# Mutations in a minibinder against an archaeal Mrr domain protein

The target is an archaeal protein containing a type IV restriction endonuclease Mrr domain, and the sequence here may cover only one domain. Its binding site combines strands rich in hydrophobic side chains with neighboring helices and loops that carry several positive charges.

Target sequence: MSNYEAGRRLEYRVRDLFRRQGFLVIRAAQSKPIDLVCIRRGRAFLIECKAGRSWLGKDRKRELLGFAEQAGAPVILARRRRRTVELTNLADGQSLDPKNLLSTMPL

The binder has 87 residues arranged in three helices.

Starting sequence: DELEAEVKEARENRNNEMPLEEFIKAYKKALKALKFVLKYFEKELKKKEEAGSDDPEEKKNIKEIKKTIKDLREAIKATEKILKEAQ

Predicted starting complex, target first:
Amino acid sequence: MSNYEAGRRLEYRVRDLFRRQGFLVIRAAQSKPIDLVCIRRGRAFLIECKAGRSWLGKDRKRELLGFAEQAGAPVILARRRRRTVELTNLADGQSLDPKNLLSTMPL
Amino acid sequence: DELEAEVKEARENRNNEMPLEEFIKAYKKALKALKFVLKYFEKELKKKEEAGSDDPEEKKNIKEIKKTIKDLREAIKATEKILKEAQ
Repeated sequence: MSNYEAGRRLEYRVRDLFRRQGFLVIRAAQSKPIDLVCIRRGRAFLIECKAGRSWLGKDRKRELLGFAEQAGAPVILARRRRRTVELTNLADGQSLDPKNLLSTMPL
Repeated sequence: DELEAEVKEARENRNNEMPLEEFIKAYKKALKALKFVLKYFEKELKKKEEAGSDDPEEKKNIKEIKKTIKDLREAIKATEKILKEAQ
């Protein structure tokens, strides 16, 4: 297995995090723009996983925000942190609580 | 499976915790998002099939896109079922 395994491993970890909280999780194909679609209780999250420490480029961020607007759902940037993940709403920079993902959109 | 669990949860939520109008609004938004993502991948599949590449990596990508499309269609069907039952 090659070096892309690190990104794939993060994606599986994020998938499991959402599944443990009852989300239906769909893996998007390796084609861009996003990695996962997560849905629970009428809420949809579009997930982009970034395993490396580098900044998300301005062009990539713009592309993802455009996709979020067109879909009508937020794009969440997932980054690896030790034994867990950091989840950030790309549009406003707010962190999601990985222990209670639905708290950010009460209905 | 996961789709059946979502339908069951929606039934419980509709009846016990949420005004019907807000329930319908939430699932309509989820449906819109699912359909948009589906259209994105349908366009990608069409482009790749029209290209007709023999590259094994492209054949793998096509197979993965087809699986994504299948999963999205199933989620859409489940969401439409939830909406039909709410209305």

All structures and outcomes here are computed, not measured in an experiment. Each variant is built on and compared with the reference, meaning the best design so far. Target residues are always marked as such, and all others belong to the binder.

## p.Ala33Leu and p.Ala75Ile

Ala33 in helix 2 rests against target Ala71, while Ala75 in helix 3 grazes target Leu24 and Ile26. This variant is predicted to be a much weaker binder than the starting design, which remains the reference.

Leu33 reaches target Ile39, Ala44, Ala71 and Ala73, and Ile75 settles onto target Leu24 and Ile26. However, Val37, Thr68 and Asp71 lose contacts, suggesting that the added bulk displaces the helices.

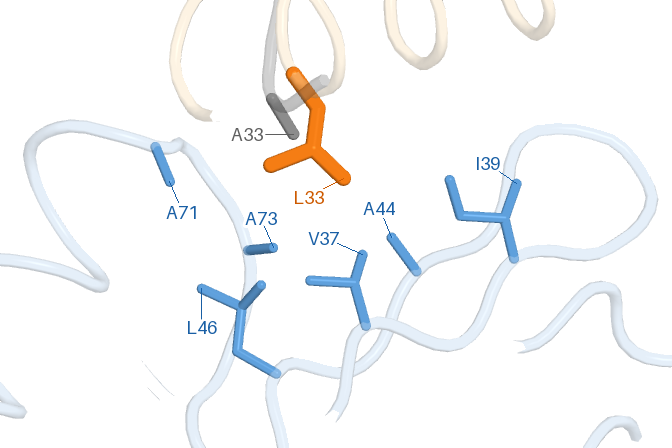
Close-up of p.Ala33Leu, with the old side chain gray, the new one orange, and target Val37, Ile39, Ala44, Leu46, Ala71 and Ala73 blue. In every panel, a dashed line is a polar contact in that particular model; only those that persist from model to model count as bonds in the text.

## p.Leu3Tyr and p.Glu57Arg

Leu3 in helix 1 lies against target Leu24, whereas Glu57 in helix 3 has no lasting target contact. The variant's modelled engagement with the target intensifies, and it becomes the reference.

Tyr3 stays on target Leu24, now joined by Glu6, while Arg57 finds no steady partner. Improved seating of helix 1 is plausible, although the effects of the mutations cannot be separated.

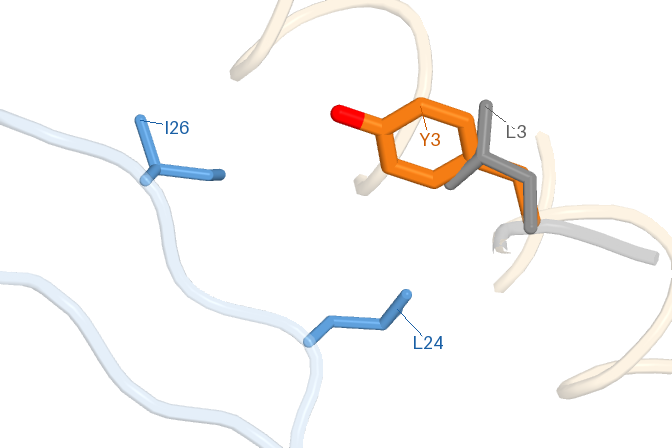
p.Leu3Tyr beside target Leu24 and Ile26.

## p.Glu2Met and p.Val37Phe

Glu2 forms a salt bridge with target Arg19 and touches target Leu24. The binder's Val37, in helix 2, meets target Phe67. With these mutations, predicted association is disfavored relative to the reference.

Met2 keeps the packing but cannot form a salt bridge. Phe37 spreads across target Pro33, Ile34, Val37, Leu46 and Ala71. The lost charge or crowding by the ring may outweigh this broader contact.

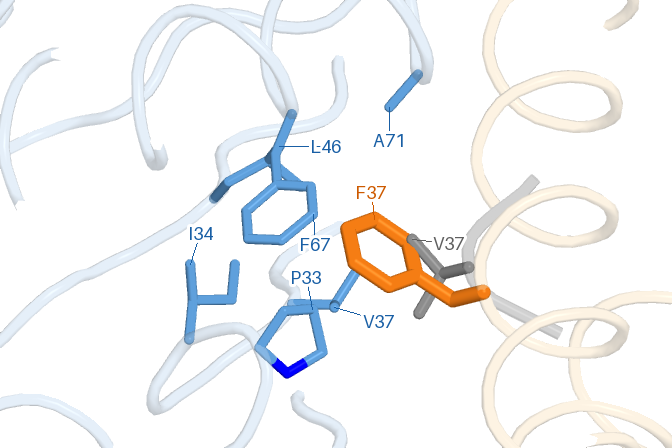
p.Val37Phe among target Pro33, Ile34, Val37, Leu46, Phe67 and Ala71.

## p.Glu9Ile and p.Lys48Arg

Glu9 in helix 1 forms salt bridges with target Arg40 and Arg41, and Lys48 in helix 2 brushes target Gln30. This variant is computed to bind more weakly than the reference.

Ile9 only skims target Arg40, and Arg48 makes no stable contact. The likely cost is replacing the arginines' acidic partner with a hydrocarbon.

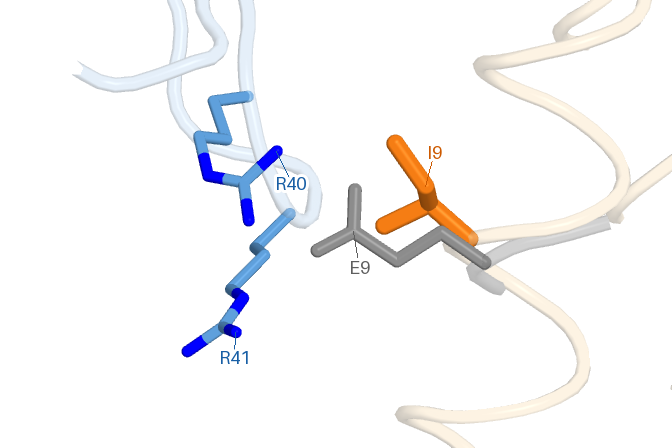
p.Glu9Ile with target Arg40 and Arg41.

## p.Glu9Gln and p.Tyr27Trp

Glu9 pairs with those target arginines, while Tyr27 in helix 2 covers target Arg41 and Gly42. The variant's predicted engagement remains about steady, and the reference is kept.

Gln9 touches target Arg41 without a salt bridge, and Trp27 adds target Ile39 to the tyrosine's contacts. Polar glutamine may be an acceptable substitute, or the larger ring may offset the lost charge.

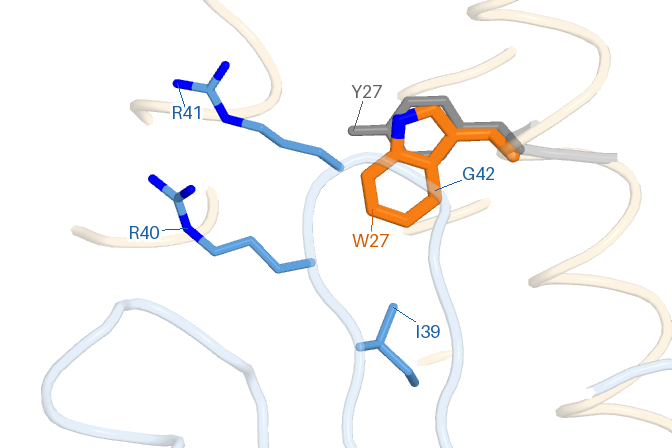
p.Tyr27Trp against target Ile39, Arg40, Arg41 and Gly42.

## p.Glu9Trp and p.Leu72Arg

Here the acid facing target Arg40 and Arg41 changes along with Leu72, which sits on target Ile26 from helix 3. Modelled association is strongly disfavored relative to the reference.

The binder cannot be placed reliably, so no contacts explain the result. Chemically, removing salt bridges while putting a charge against a hydrophobic strand could disturb both regions.

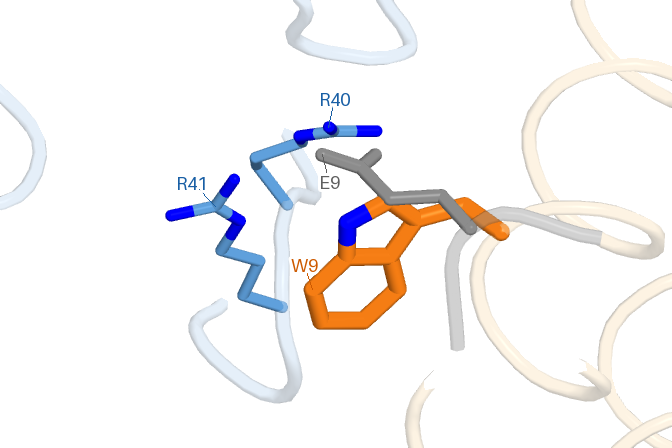
p.Glu9Trp with target Arg40 and Arg41.

## p.Pro56Glu and p.Thr68Ile

In helix 3, Pro56 has no steady target partner, while Thr68 hydrogen-bonds to the backbone of target Arg27 and Ala29. This variant is expected to bind far more weakly than the reference.

Glu56 remains unengaged. Ile68 touches target Ala28 but has no hydroxyl for hydrogen bonding, and Ile65 leaves target Ala29. Losing the threonine's bonds probably matters most, even though Tyr40 gains a hydrogen bond to the backbone of target Lys32.

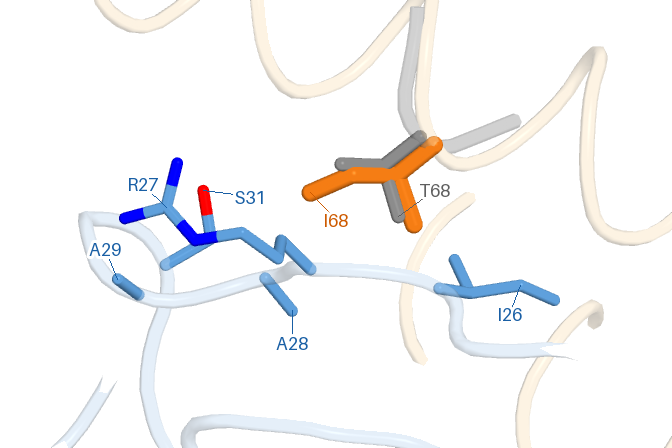
p.Thr68Ile near target Ile26, Arg27, Ala28, Ala29 and Ser31.

## p.Glu9Phe and p.Asp71Gln

Glu9 bridges target Arg40 and Arg41, and Asp71 in helix 3 leans on target Ile26. Computed engagement fades relative to the reference.

Phe9 lies against target Arg41, Gln71 keeps the aspartate's contact, and Glu6 leaves target Leu24. As with isoleucine, a hydrophobic residue at position 9 seems a poor replacement for charge pairing.

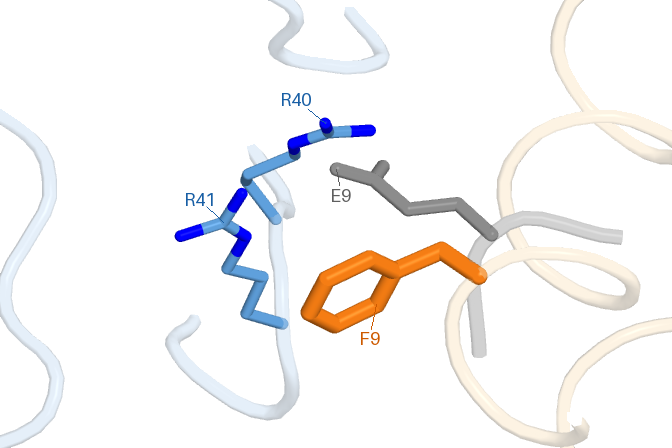
p.Glu9Phe with target Arg40 and Arg41.

## p.Glu17Ile and p.Phe36Met

The loop residue Glu17 forms a salt bridge with target Arg41. Phe36 in helix 2 nestles against target Phe67, Gln70 and Ala71. Predicted association is heavily disfavored relative to the reference.

The new residues keep the same neighbors, but the salt bridge disappears, as does the backbone hydrogen bond between Ala33 and target Ala71. Flexible methionine may brace helix 2 less well than a ring, and the lost charge may contribute.

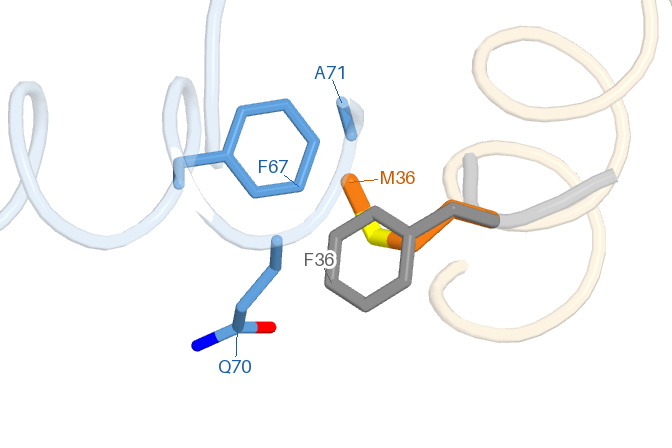
p.Phe36Met against target Phe67, Gln70 and Ala71.

## p.Tyr3Ile and p.Phe41Leu

Tyr3 touches target Leu24, and Phe41 in helix 2 spans target Ala28, Ala29 and Pro33. This variant is predicted to bind about as well as the reference, which is retained.

Ile3 still meets target Leu24, while Leu41 shifts to target Lys32. Gains and losses of packing elsewhere may balance, and neither position appears to require an aromatic ring.

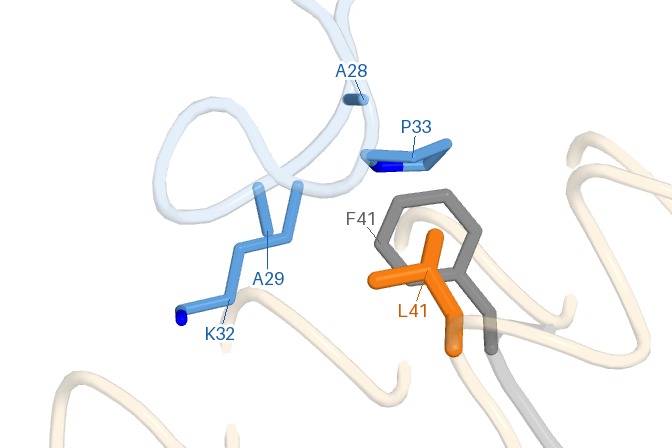
p.Phe41Leu near target Ala28, Ala29, Lys32 and Pro33.

## p.Tyr27Asn and p.Asp71Leu

Tyr27 lies over target Arg41 and Gly42, and Asp71 contacts target Ile26. Modelled engagement falls sharply below that of the reference.

Asn27 scarcely reaches target Gly42, Leu71 only grazes target Ile26, and Glu6 loses target Leu24. Asparagine is probably too short to cover the loop. Note also that a more hydrophobic residue at position 71 does not ensure closer packing.

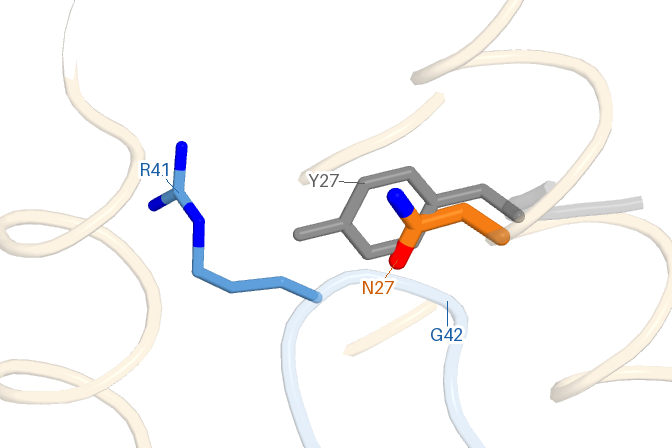
p.Tyr27Asn beside target Arg41 and Gly42.

## p.Tyr3Ser and p.Tyr27Ile

Tyr3 rests on target Leu24, and Tyr27 on target Arg41 and Gly42. With both replaced, computed association is strongly disfavored relative to the reference.

Ser3 has no steady contact, and Ile27 merely brushes target Gly42. Glu6 loses its packing and its hydrogen bond to the target backbone, while Glu9 loses its salt bridge to target Arg41. Shortening these side chains seems to loosen helix 1.

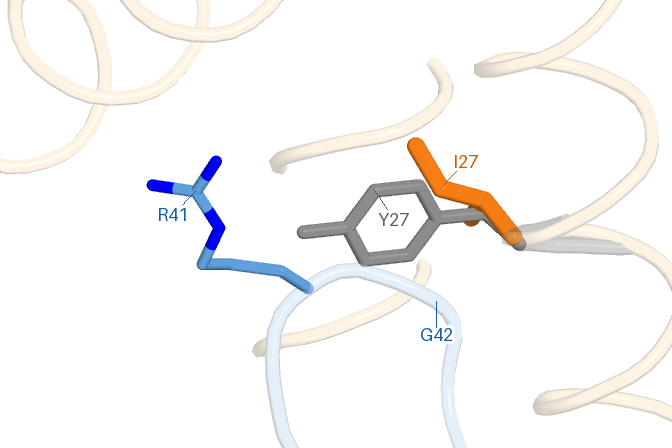
p.Tyr27Ile beside target Arg41 and Gly42.

## p.Glu17Tyr and p.Asn61Gln

Glu17 pairs with target Arg41, and Asn61 in helix 3 touches target Gln30. Predicted binding is essentially no different from that of the reference, and neither mutation is kept.

Tyr17 lies against target Arg41, and Gln61 stays on target Gln30. Aromatic rings can interact favorably with arginine, which may compensate for the missing salt bridge.

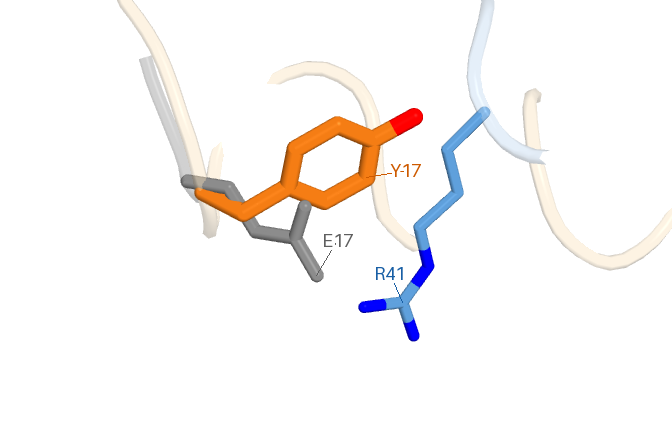
p.Glu17Tyr with target Arg41.

## p.Glu2Asp and p.Glu6Asp

Both helix 1 glutamates touch target Leu24. Glu2 also pairs with target Arg19, and Glu6 hydrogen-bonds to the backbone of target Arg41. Engagement is expected to fade relative to the reference.

Asp2 loses steady contact, while Asp6 switches to a salt bridge with target Arg40. Charge is unchanged, so the likely cause is reach: aspartate is one methylene group shorter.

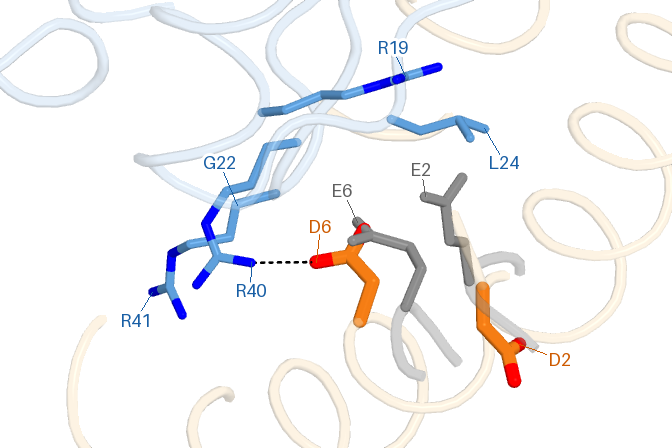
p.Glu2Asp and p.Glu6Asp with target Arg19, Gly22, Leu24, Arg40 and Arg41.

## p.Tyr27Arg and p.Glu64Arg

Tyr27 covers target Arg41 and Gly42, while Glu64 in helix 3 skims target Ala29. Modelled association is on par with the reference, which stays in place.

Each arginine preserves its predecessor's contacts. Together with the tryptophan variant, this suggests that position 27 needs a long side chain with a flat end, even a positively charged one.

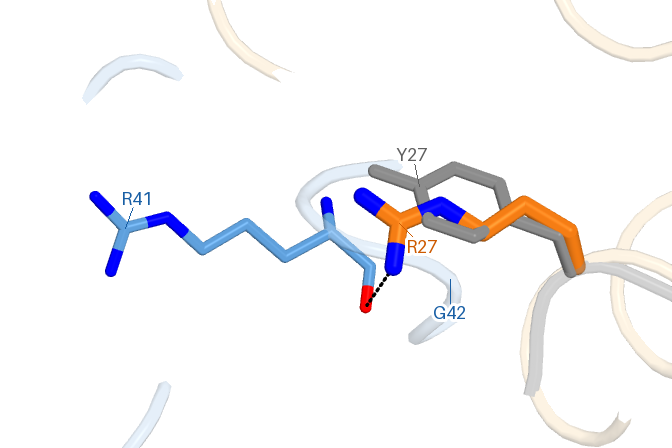
p.Tyr27Arg beside target Arg41 and Gly42.

## p.Lys32Asn and p.Tyr40Met

In helix 2, the binder's Lys32 grazes target Gln70 and Ala71, and Tyr40 contacts target Lys32, Pro33 and Phe67. This variant is predicted to be a weaker binder than the reference.

Asn32 remains marginal, and Met40 keeps target Pro33 and Phe67 but loses target Lys32. Among other shifts, Ile65 and Thr68 lose their contacts with target Ala29. The tyrosine may help position the binder along this target loop.

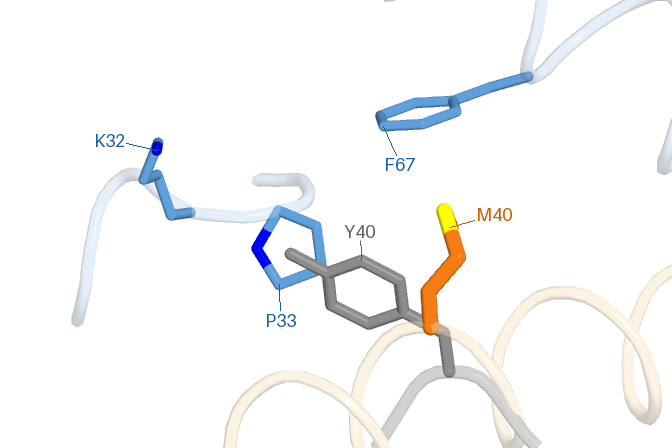
p.Tyr40Met among target Lys32, Pro33 and Phe67.

## p.Glu17Asp and p.Phe41Val

Glu17 forms its salt bridge with target Arg41, and Phe41 lies across target Ala28, Ala29 and Pro33. Computed engagement intensifies, and this variant becomes the reference.

Asp17 keeps the salt bridge, while Val41 only brushes target Lys32 and Pro33. Glu44 now meets target Lys32, the binder's Lys32 meets target Ala71, and its Val37 moves from target Phe67 to target Pro33. Less bulk may let helix 2 settle more favorably, though the shorter acid could also contribute.

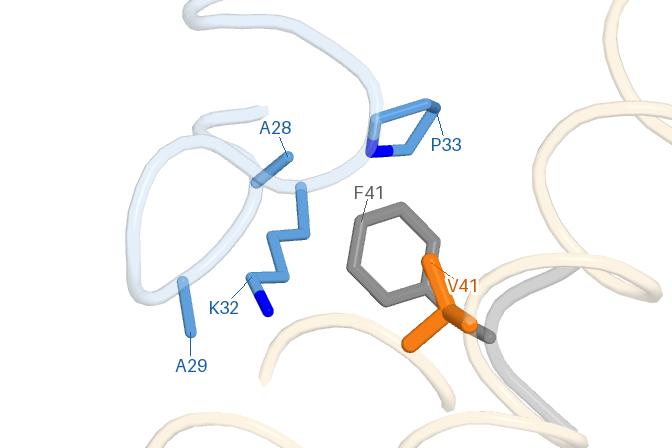
p.Phe41Val near target Ala28, Ala29, Lys32 and Pro33.

## p.Ala33Ser and p.Glu64Ser

Ala33 sits against target Ala71, their backbones hydrogen-bonded, while Glu64 lightly touches target Arg27 and Ala29. Predicted association is disfavored relative to the new reference.

Ser33 hydrogen-bonds to the backbone of target Ala71 and Gly72, and Ser64 stays peripheral. The binder's Val37 trades target Pro33 and Val37 for target Phe67. The new bonds may not repay the cost of taking a hydroxyl out of water and disturbing nearby packing.

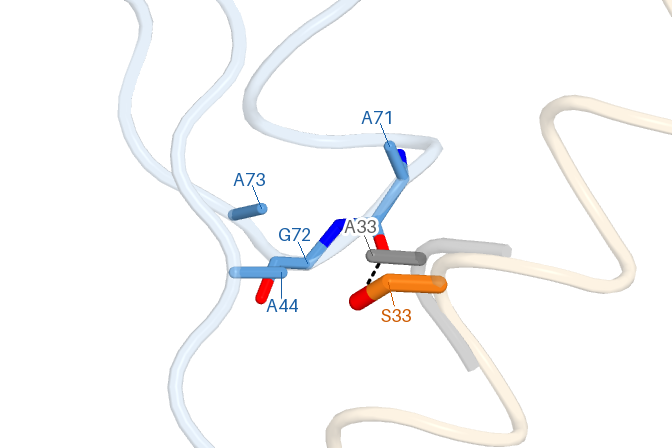
p.Ala33Ser among target Ala44, Ala71, Gly72 and Ala73.

## p.Asp17Gln and p.Val37Leu

Asp17 pairs with target Arg41, and the binder's Val37 fits against target Pro33 and Val37. This variant is modelled as a much weaker binder than the reference.

Gln17 replaces the salt bridge with a hydrogen bond, and Leu37 contacts target Val37, Leu46 and Phe67. The binder's Glu6, Lys32 and Glu44 lose packing. Like phenylalanine, leucine may crowd position 37, compounding the loss of charge.

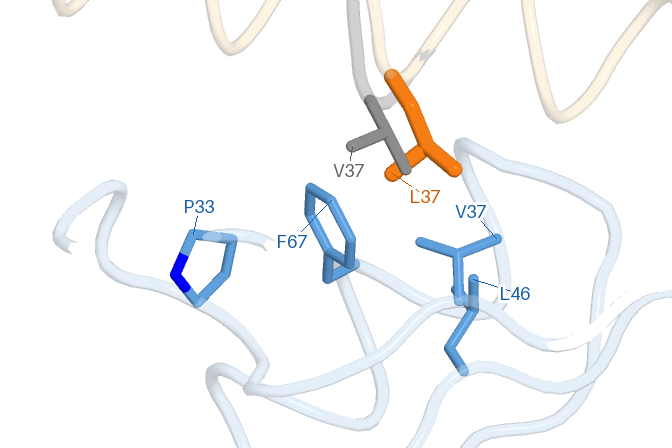
p.Val37Leu among target Pro33, Val37, Leu46 and Phe67.

## The final design and what the target wants

The best design carries p.Leu3Tyr, p.Glu17Asp, p.Phe41Val and p.Glu57Arg. It is predicted to bind far better than the start, with a confidently modelled interface.

Final sequence: DEYEAEVKEARENRNNDMPLEEFIKAYKKALKALKFVLKYVEKELKKKEEAGSDDPREKKNIKEIKKTIKDLREAIKATEKILKEAQ

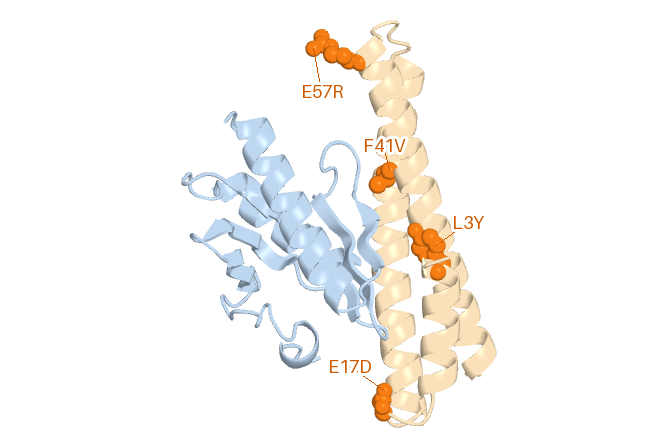
The final complex, with the target pale blue, the binder pale orange, and side chains that differ from the start as orange spheres.

Because mutations come in pairs, preferences at single positions are inferences. Facing target Arg19, Arg40 and Arg41, the predictions favor acids: glutamates at binder positions 2, 6 and 9, and aspartate at 17. Gln9 and Tyr17 appear tolerable in the combinations tried. Position 3 suits a sizable side chain against target Leu24, and position 27 a long, flat-ended one over target Arg41 and Gly42.

Along helix 2, the predictions favor compact Ala33, Val37 and Val41, with aromatic Phe36 and Tyr40 against target Phe67. In helix 3, they favor keeping the Thr68 hydroxyl at the target backbone, and Asp71 and Leu72 on target Ile26.

They argue against extra bulk at binder positions 33 and 37, serine at 33, hydrophobic replacements at 9 and 68, a charge at 72, and short side chains at 2, 3, 6 and 27. A substitution that touches more of the target can still lower predicted binding, so judge it also by what the rest of the interface loses.